# Side-chain requirements of a minibinder against a Deinococcus DUF3509 protein

## The starting design

The starting design was a helical minibinder of 68 residues, modelled with its second and third helices lying against a DUF3509 domain-containing protein from Deinococcus.

Target sequence: MTARLNLQDALTAFRAAFTYDHPEGVTVTPRMEGGILRVEVRTQDVNTLRGFDVVAEPLESEERDALQLGEDIARVVEQELMYGQLPAAGEDGAFRRIVV

Starting binder sequence: SRAEALRLRDEVIALARRLSRNPRARRGVTEDVTFLFKNYLRDPNLTREQLLEMVPNIFAHHFKKYPN

Folding the sequences together gives this model.
């Protein structure tokens, strides 16, 4: 089994675990690109796109359980939406990144 | 540092317990703060300021839901 298969399992786990009823206008988009699981959280505030990314890198399967990783990502997204802030992108166009 | 983060986590939990006697509020805060600091210890880019911005909102959420 490869790191790619673990990330697909983590994505599946994230989708199952992420049940937070967030406000309309907030989008939560999981993506798997370049061996990285990235969950993009975005909202449009008048003229400003705001949000953050939660990123998980490919890992050897024995170091982290894919189910636990997906659940942890879902909880991070939920906590940031409930308790955190949605910053605008920096001057380089990059959104705040949270690594799990 | 790891030791400093763990002391801060414990201080935040102790503060919540001084502010609320309701066991449901205490439990909710403890669970949220414990998870927040777990992620903080894994993420080298997460700053103390970003983490501490969330603590008052965690308190407010649980104390409003379960008042003394």
């Amino acid at each position: 089994m490869t790191a790619r298969l673990n990330l697909q399992d983590a994505l599946t786990a994230f989708r199952a675990a992420f049940t937070y009823d967030h406000p309309e206008g907030v989008t939560v988009t999981p993506r798997m690109e370049g061996g990285i699981l990235r969950v993009e959280v975005r909202t449009q505030d008048v003229n400003t796109l705001r949000g953050f990314d939660v990123v998980a890198e490919p890992l050897e399967s024995e170091e982290r359980d894919a189910l636990q990783l997906g659940e942890d990502i879902a909880r991070v997204v939920e906590q940031e939406l409930m308790y955190g802030q949605l910053p605008a992108a920096g001057e380089d166009g990059a959104f705040r990144r949270i690594v799990v | 540092s790891r030791a400093e983060a763990l002391r801060l986590r414990d201080e935040v939990i102790a503060l919540a317990r001084r502010l609320s006697r309701n066991p449901r509020a205490r439990r909710g805060v403890t669970e949220d703060v414990t998870f927040l600091f777990k992620n903080y210890l894994r993420d080298p880019n997460l700053t103390r300021e970003q983490l501490l911005e969330m603590v008052p909102n965690i308190f407010a959420h649980h104390f409003k839901k379960y008042p003394n």

The site centred on the target helix running from Asp72 to Tyr83. On binder helix 2, Phe35 lay against target Asp72, Arg75, Val76 and Gln79, flanked by charged residues. Glu31 made a backbone hydrogen bond to target Arg75, while Asp32 formed a salt bridge with that arginine and hydrogen bonds with Gln79 and Tyr83. Lys38 and Arg42 paired with target Asp72, and Asp43, in the following loop, reached the backbone of target Val99. From binder helix 3, Met54, Asn57, Ile58 and His61 gathered around target Tyr83.

Each trial introduced a mutation into the template, meaning the best design up to that point. All structures and outcomes came from computational prediction of the interface, and none was measured.

## Trial 1: Glu31→Lys

With Glu31→Lys, the modelled interface deteriorated. The lysine, on helix 2, only grazed target Arg75, losing the backbone hydrogen bond, and neighbouring binder Asp32 lost its salt bridge to the same arginine. A positive charge placed beside Arg75 probably disturbed this polar network.

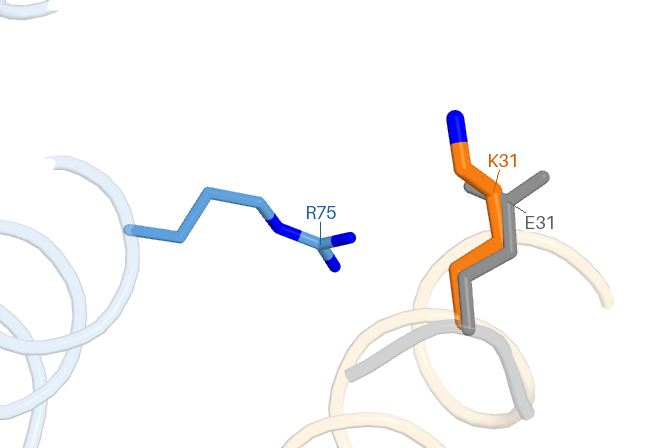
Glu31→Lys near target Arg75, with the old side chain in gray, the new one in orange and the target residue in blue. These views use one predicted model apiece and draw its polar contacts as dashes; the text goes by what most predictions agree on, which may be fewer bonds.

## Trial 2: Phe35→Arg

Phe35→Arg caused a large deterioration of the modelled interface. The phenylalanine had covered target Val76 and parts of Asp72, Arg75 and Gln79, whereas the arginine variant could not be placed reliably. A flexible cation is presumably a poor substitute for a flat, nonpolar ring next to a valine and another arginine.

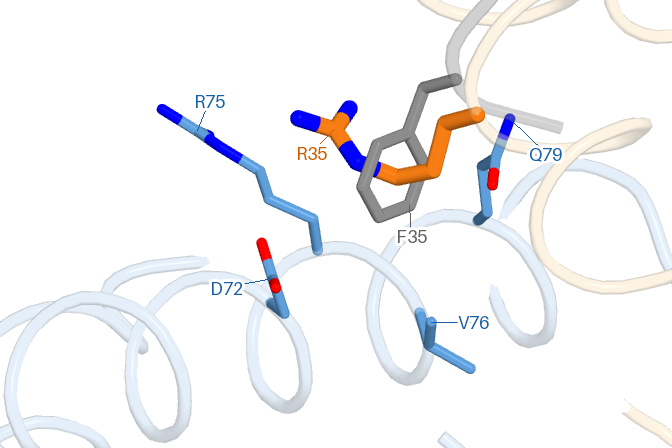
Phe35→Arg with target Asp72, Arg75, Val76 and Gln79.

## Trial 3: Phe35→Tyr

After Phe35→Tyr, the modelled interface deteriorated sharply. Although tyrosine adds only a hydroxyl, the ring now rested on target Arg75 alone, and binder Glu31 lost its backbone hydrogen bond to that residue. The site appeared unable to accommodate a polar tip without the ring shifting.

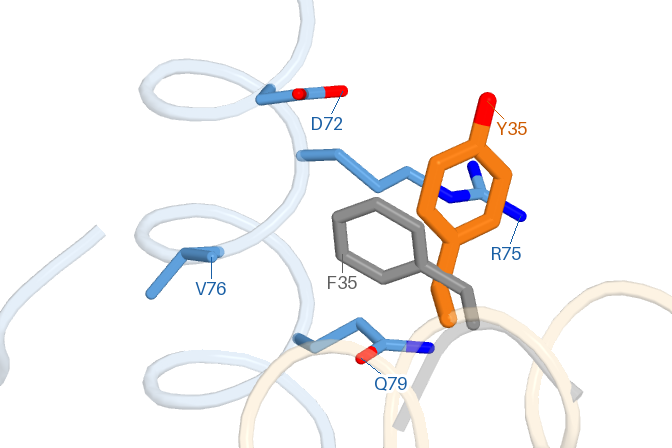
Phe35→Tyr beside target Asp72, Arg75, Val76 and Gln79.

## Trial 4: Phe35→His

The mutation Phe35→His left the modelled interface much poorer. No dependable arrangement of the complex emerged, so the new contacts could not be read. Histidine is smaller and more polar than phenylalanine, and may have covered the surface around target Val76 inadequately.

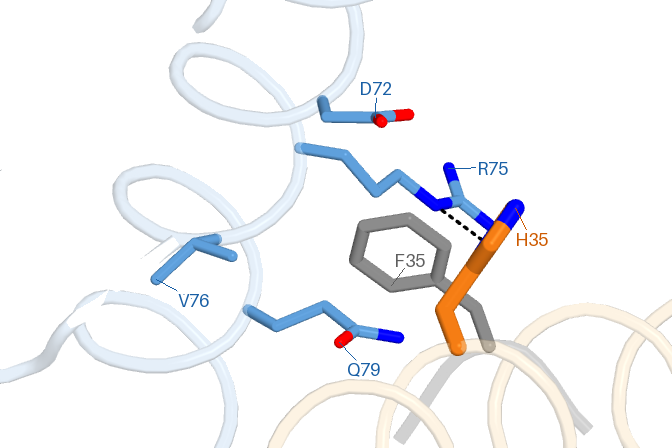
Phe35→His among target Asp72, Arg75, Val76 and Gln79.

## Trial 5: Phe35→Lys

When Phe35→Lys was introduced, the modelled interface deteriorated severely. Lysine could in principle pair with target Asp72, but the binder's position became too uncertain to show any such contact. As with arginine, charge seemed not to compensate for the ring's nonpolar surface.

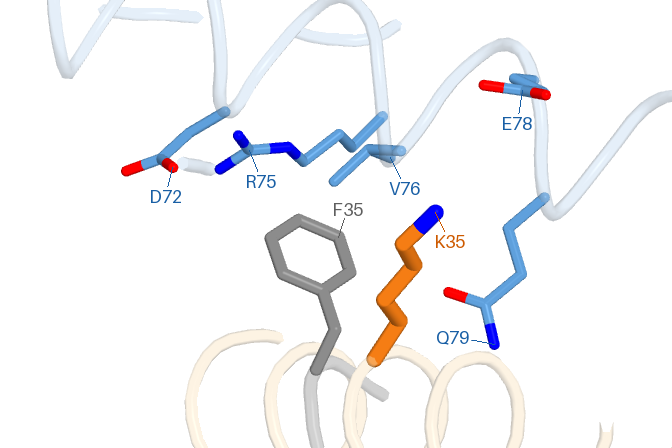
Phe35→Lys with target Asp72, Arg75, Val76, Glu78 and Gln79.

## Trial 6: Ile58→Gln

Ile58→Gln, on helix 3, produced a marked deterioration in the modelled interface. Isoleucine had leaned on the ring of target Tyr83, and with glutamine the prediction offered no trustworthy placement. Exchanging a branched hydrocarbon for an amide probably eroded the nonpolar surroundings of that tyrosine.

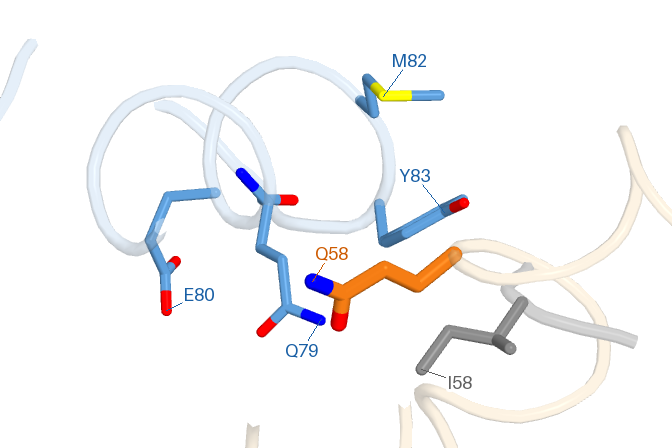
Ile58→Gln, superimposed on the template's pose, with target Gln79, Glu80, Met82 and Tyr83.

## Trial 7: Asn39→Gln

Asn39→Gln improved the modelled interface, and the variant became the template. The asparagine, on helix 2, had only skimmed target Val76, Ile98, Val99 and Val100. Glutamine packed against Val76 and hydrogen-bonded to the Val99 backbone, while binder Arg42 gained a salt bridge with target Glu62. The extra methylene apparently gave the same amide enough reach to engage both the target's helix and its strand.

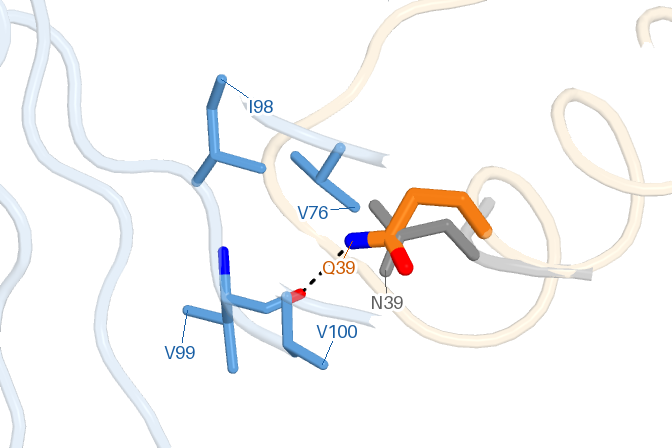
Asn39→Gln with target Val76, Ile98, Val99 and Val100.

## Trial 8: Phe35→Tyr

Repeated on the template carrying Gln39, Phe35→Tyr again made the modelled interface deteriorate greatly. Tyrosine kept the packing on target Arg75 and Val76 and hydrogen-bonded to the Asp72 backbone. However, binder Glu31 lost its bond to Arg75, Lys38 lost its salt bridge with Asp72, and Arg42 switched from target Glu62 to Asp72. The new hydrogen bond seemed to come at the expense of the surrounding network.

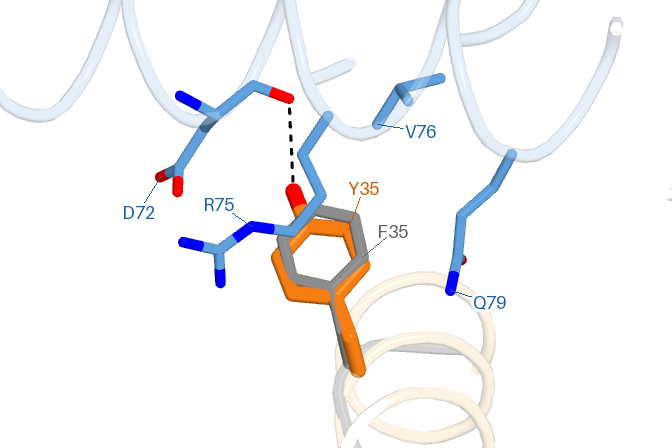
Phe35→Tyr next to target Asp72, Arg75, Val76 and Gln79.

## Trial 9: Phe35→Trp

With Phe35→Trp, the modelled interface deteriorated steeply. The template's phenylalanine sat on target Asp72, Arg75 and Val76, but the tryptophan variant had no convincing docked position. The larger indole may have been too bulky for this closely fitted spot.

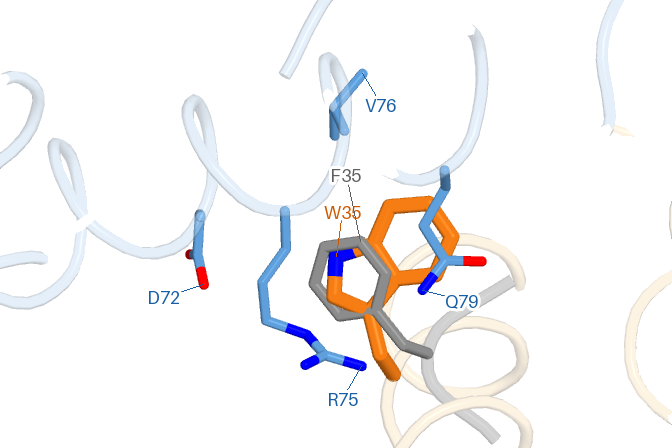
Phe35→Trp with target Asp72, Arg75, Val76 and Gln79.

## Trial 10: Gln50→Glu

Gln50→Glu led to a deterioration of the modelled interface. The glutamine, on helix 3, had scarcely reached target Arg96, whereas glutamate formed a salt bridge with it, and binder Arg42 gained packing against target Arg64. These contacts did not explain the result, although an exposed ion pair often barely repays the cost of shedding water.

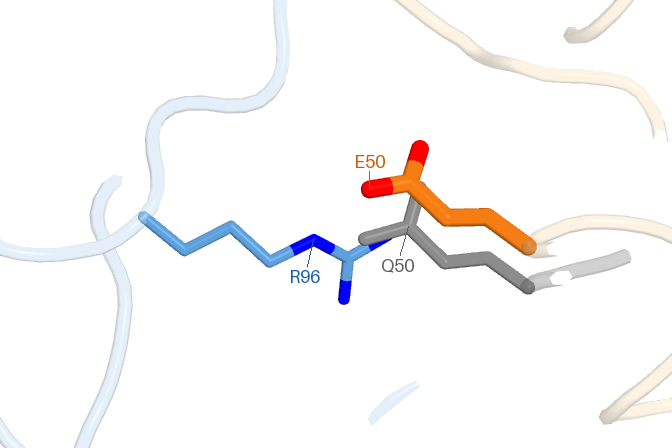
Gln50→Glu near target Arg96.

## Trial 11: Glu53→Phe

Following Glu53→Phe, the modelled interface improved, and the mutation joined Gln39 in the template. The glutamate, on helix 3, had made only marginal contact with target Tyr83. Phenylalanine lay against Gly84 and Gln85 in the loop beyond the target helix. Glycine leaves its backbone accessible, which probably offered the ring a flat surface and extended the interface at this edge.

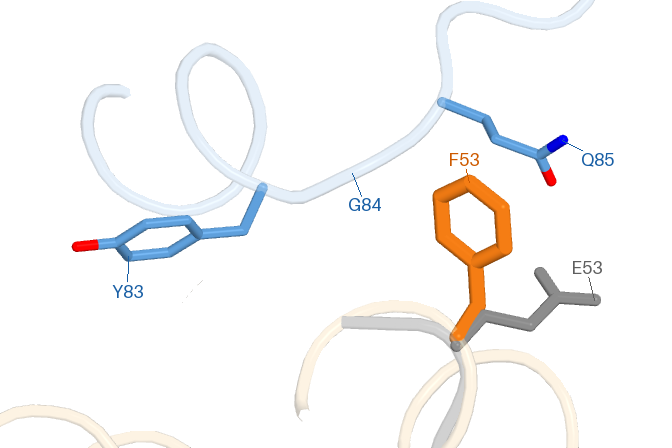
Glu53→Phe with target Tyr83, Gly84 and Gln85.

## Trial 12: Glu31→Ile

Glu31→Ile brought a severe deterioration of the modelled interface. The variant could not be positioned with any certainty. Although Glu31 bonded to target Arg75 through the backbone, both this result and the lysine result suggested that its side chain mattered, perhaps by supplying negative charge near the arginine. The β-branched isoleucine may also have suited the helix less well.

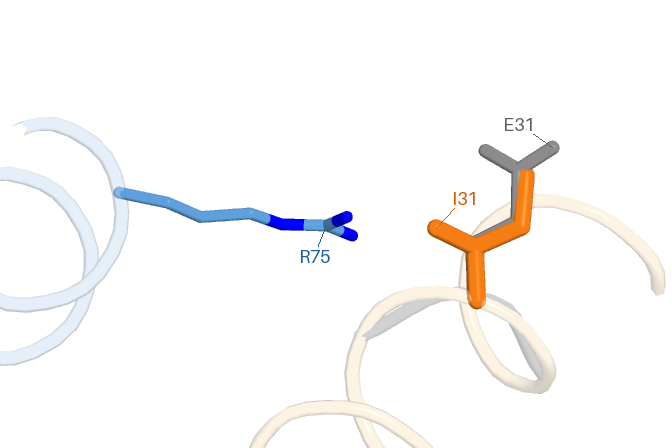
Glu31→Ile, superimposed on the template's pose, near target Arg75.

## Trial 13: Phe35→Trp

Phe35→Trp was tried again with Phe53 present, and the modelled interface deteriorated heavily. This time tryptophan occupied the phenylalanine's patch on target Asp72, Arg75 and Val76, but binder Glu31 and Lys38 lost their respective links to Arg75 and Asp72. As with tyrosine, a larger ring seemed to fit only by displacing its polar neighbours.

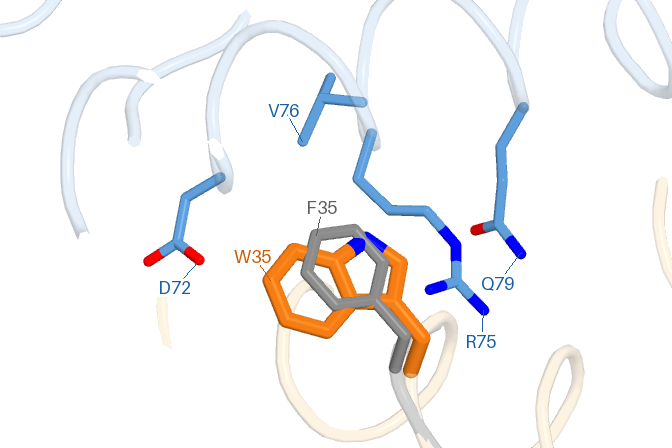
Phe35→Trp beside target Asp72, Arg75, Val76 and Gln79.

## Trial 14: Met54→Arg

On introducing Met54→Arg, the modelled interface deteriorated markedly. From helix 3, methionine had lain across target Gln79, Glu80 and Tyr83. Arginine formed a salt bridge with Glu80 and touched Tyr83 and Gly84, while contact with Gln79 passed to binder Phe35. It also came close to target Arg96, and this repulsion, together with the loss of methionine's nonpolar fit, plausibly outweighed the ion pair.

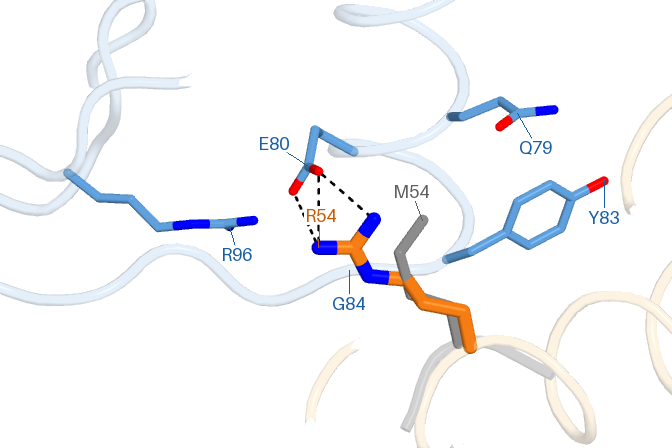
Met54→Arg with target Gln79, Glu80, Tyr83, Gly84 and Arg96.

## Trial 15: Asp32→Gln

Asp32→Gln resulted in a far poorer modelled interface. Glutamine retained a hydrogen bond to target Gln79 and packing on Tyr83, but lost the Arg75 salt bridge, the backbone bond to Gln79 and the hydrogen bond to Tyr83. Binder Glu31 also released Arg75, and new packing of Phe35 and Leu36 on target Gln79 did not compensate. Aspartate's charge and short reach probably both helped it hold these partners together.

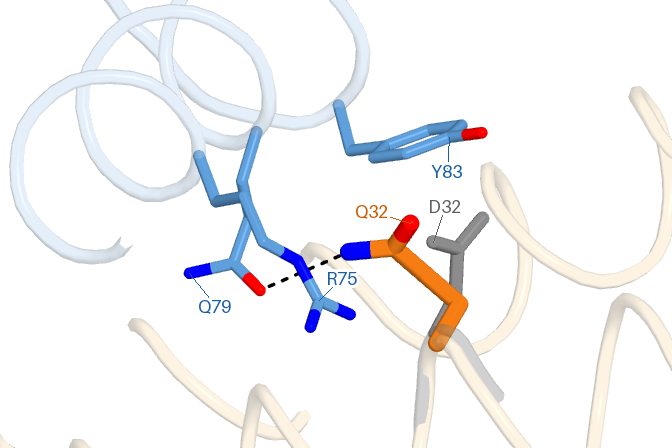
Asp32→Gln with target Arg75, Gln79 and Tyr83.

## Trial 16: Leu36→Trp

After Leu36→Trp, on helix 2, the modelled interface deteriorated greatly. Leucine had merely brushed target Gln79. Tryptophan packed against target Glu80 and binder Phe35 gained contact with Gln79, but the salt bridge between binder Lys38 and target Asp72 disappeared. The added bulk may have altered how the helix was seated.

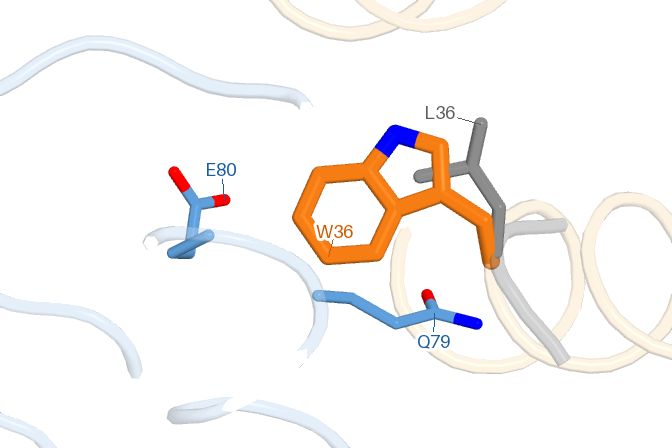
Leu36→Trp near target Gln79 and Glu80.

## Trial 17: Gln39→Asn

The reversion Gln39→Asn made the modelled interface deteriorate. The shorter side chain lost the hydrogen bond to the target Val99 backbone and hardly reached Val76, although binder Gln50 gained packing on target Arg96. This supported the inference that glutamine's length was useful, with or without Phe53.

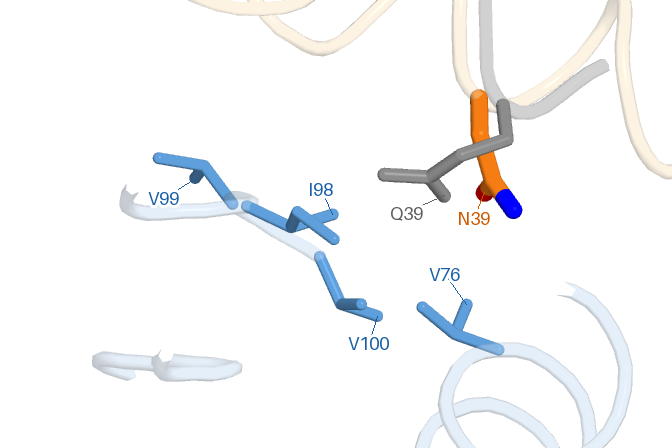
Gln39→Asn with target Val76, Ile98, Val99 and Val100.

## Trial 18: Met54→Phe

With Met54→Phe, the modelled interface deteriorated. Phenylalanine preserved methionine's contacts with target Gln79, Glu80 and Tyr83 and added Gly84, while binder Phe35 gained Gln79. The contacts alone therefore gave no reason for the decline. A flexible, uncharged methionine may simply have conformed to this surface better than a rigid ring.

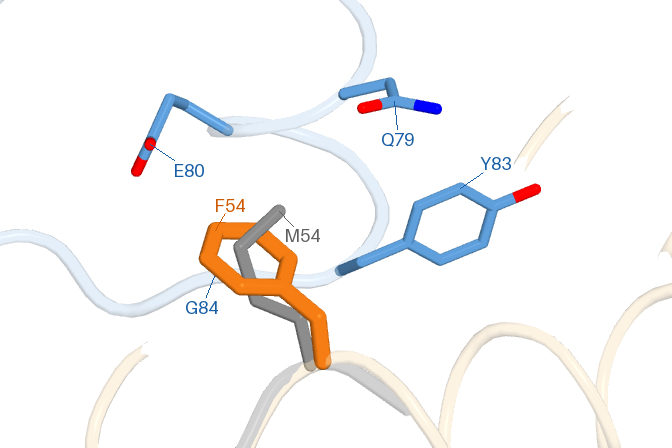
Met54→Phe with target Gln79, Glu80, Tyr83 and Gly84.

## The final design: Asn39→Gln/Glu53→Phe

The best design overall carried Asn39→Gln/Glu53→Phe. Its modelled interface was greatly improved over that of the starting design and was predicted with confidence.

Final binder sequence: SRAEALRLRDEVIALARRLSRNPRARRGVTEDVTFLFKQYLRDPNLTREQLLFMVPNIFAHHFKKYPN

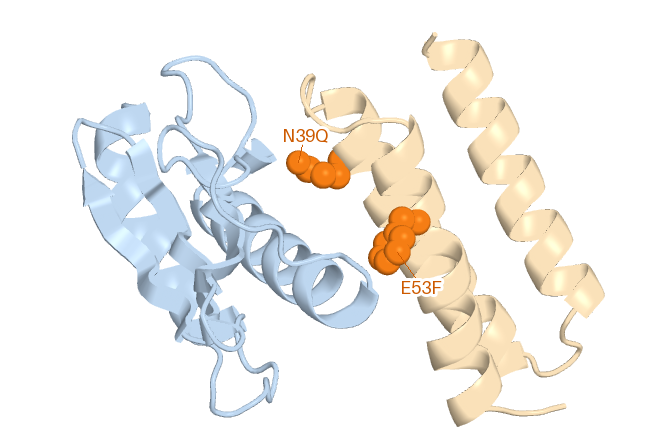
The whole final complex, with the target in pale blue, the binder in pale orange and the Asn39→Gln/Glu53→Phe side chains as orange spheres.

## What the target wants from a binder

On binder helix 2, the predictions favored phenylalanine at position 35, over target Asp72, Arg75 and Val76, where every substitute tried fared far worse. Around it they favored acidic residues near target Arg75: glutamate at 31 and aspartate at 32, the latter also engaging Gln79 and Tyr83. Position 39 was better served by glutamine, long enough to reach target Val76 and the Val99 backbone. Binder Lys38 paired with target Asp72, Asp43 bonded to Val99, and Arg42 ended up against Arg64 and Val100 without a salt bridge, but these positions were never varied.

On helix 3, the predictions favored nonpolar side chains around target Tyr83 and the adjoining loop: phenylalanine at 53, methionine at 54 and isoleucine at 58. Binder Asn57 and His61, also untested, completed that patch.

The changes to avoid, according to the predictions, were positive charge at binder positions 31, 35 and 54, loss of the acids at 31 and 32, polar groups at 35 and 58, and bulkier rings at 35, 36 and 54. New salt bridges from positions 50 and 54 came with poorer modelled interfaces. The gains arose where a side chain that had hardly reached the target was replaced by one that packed against it while leaving the central network intact.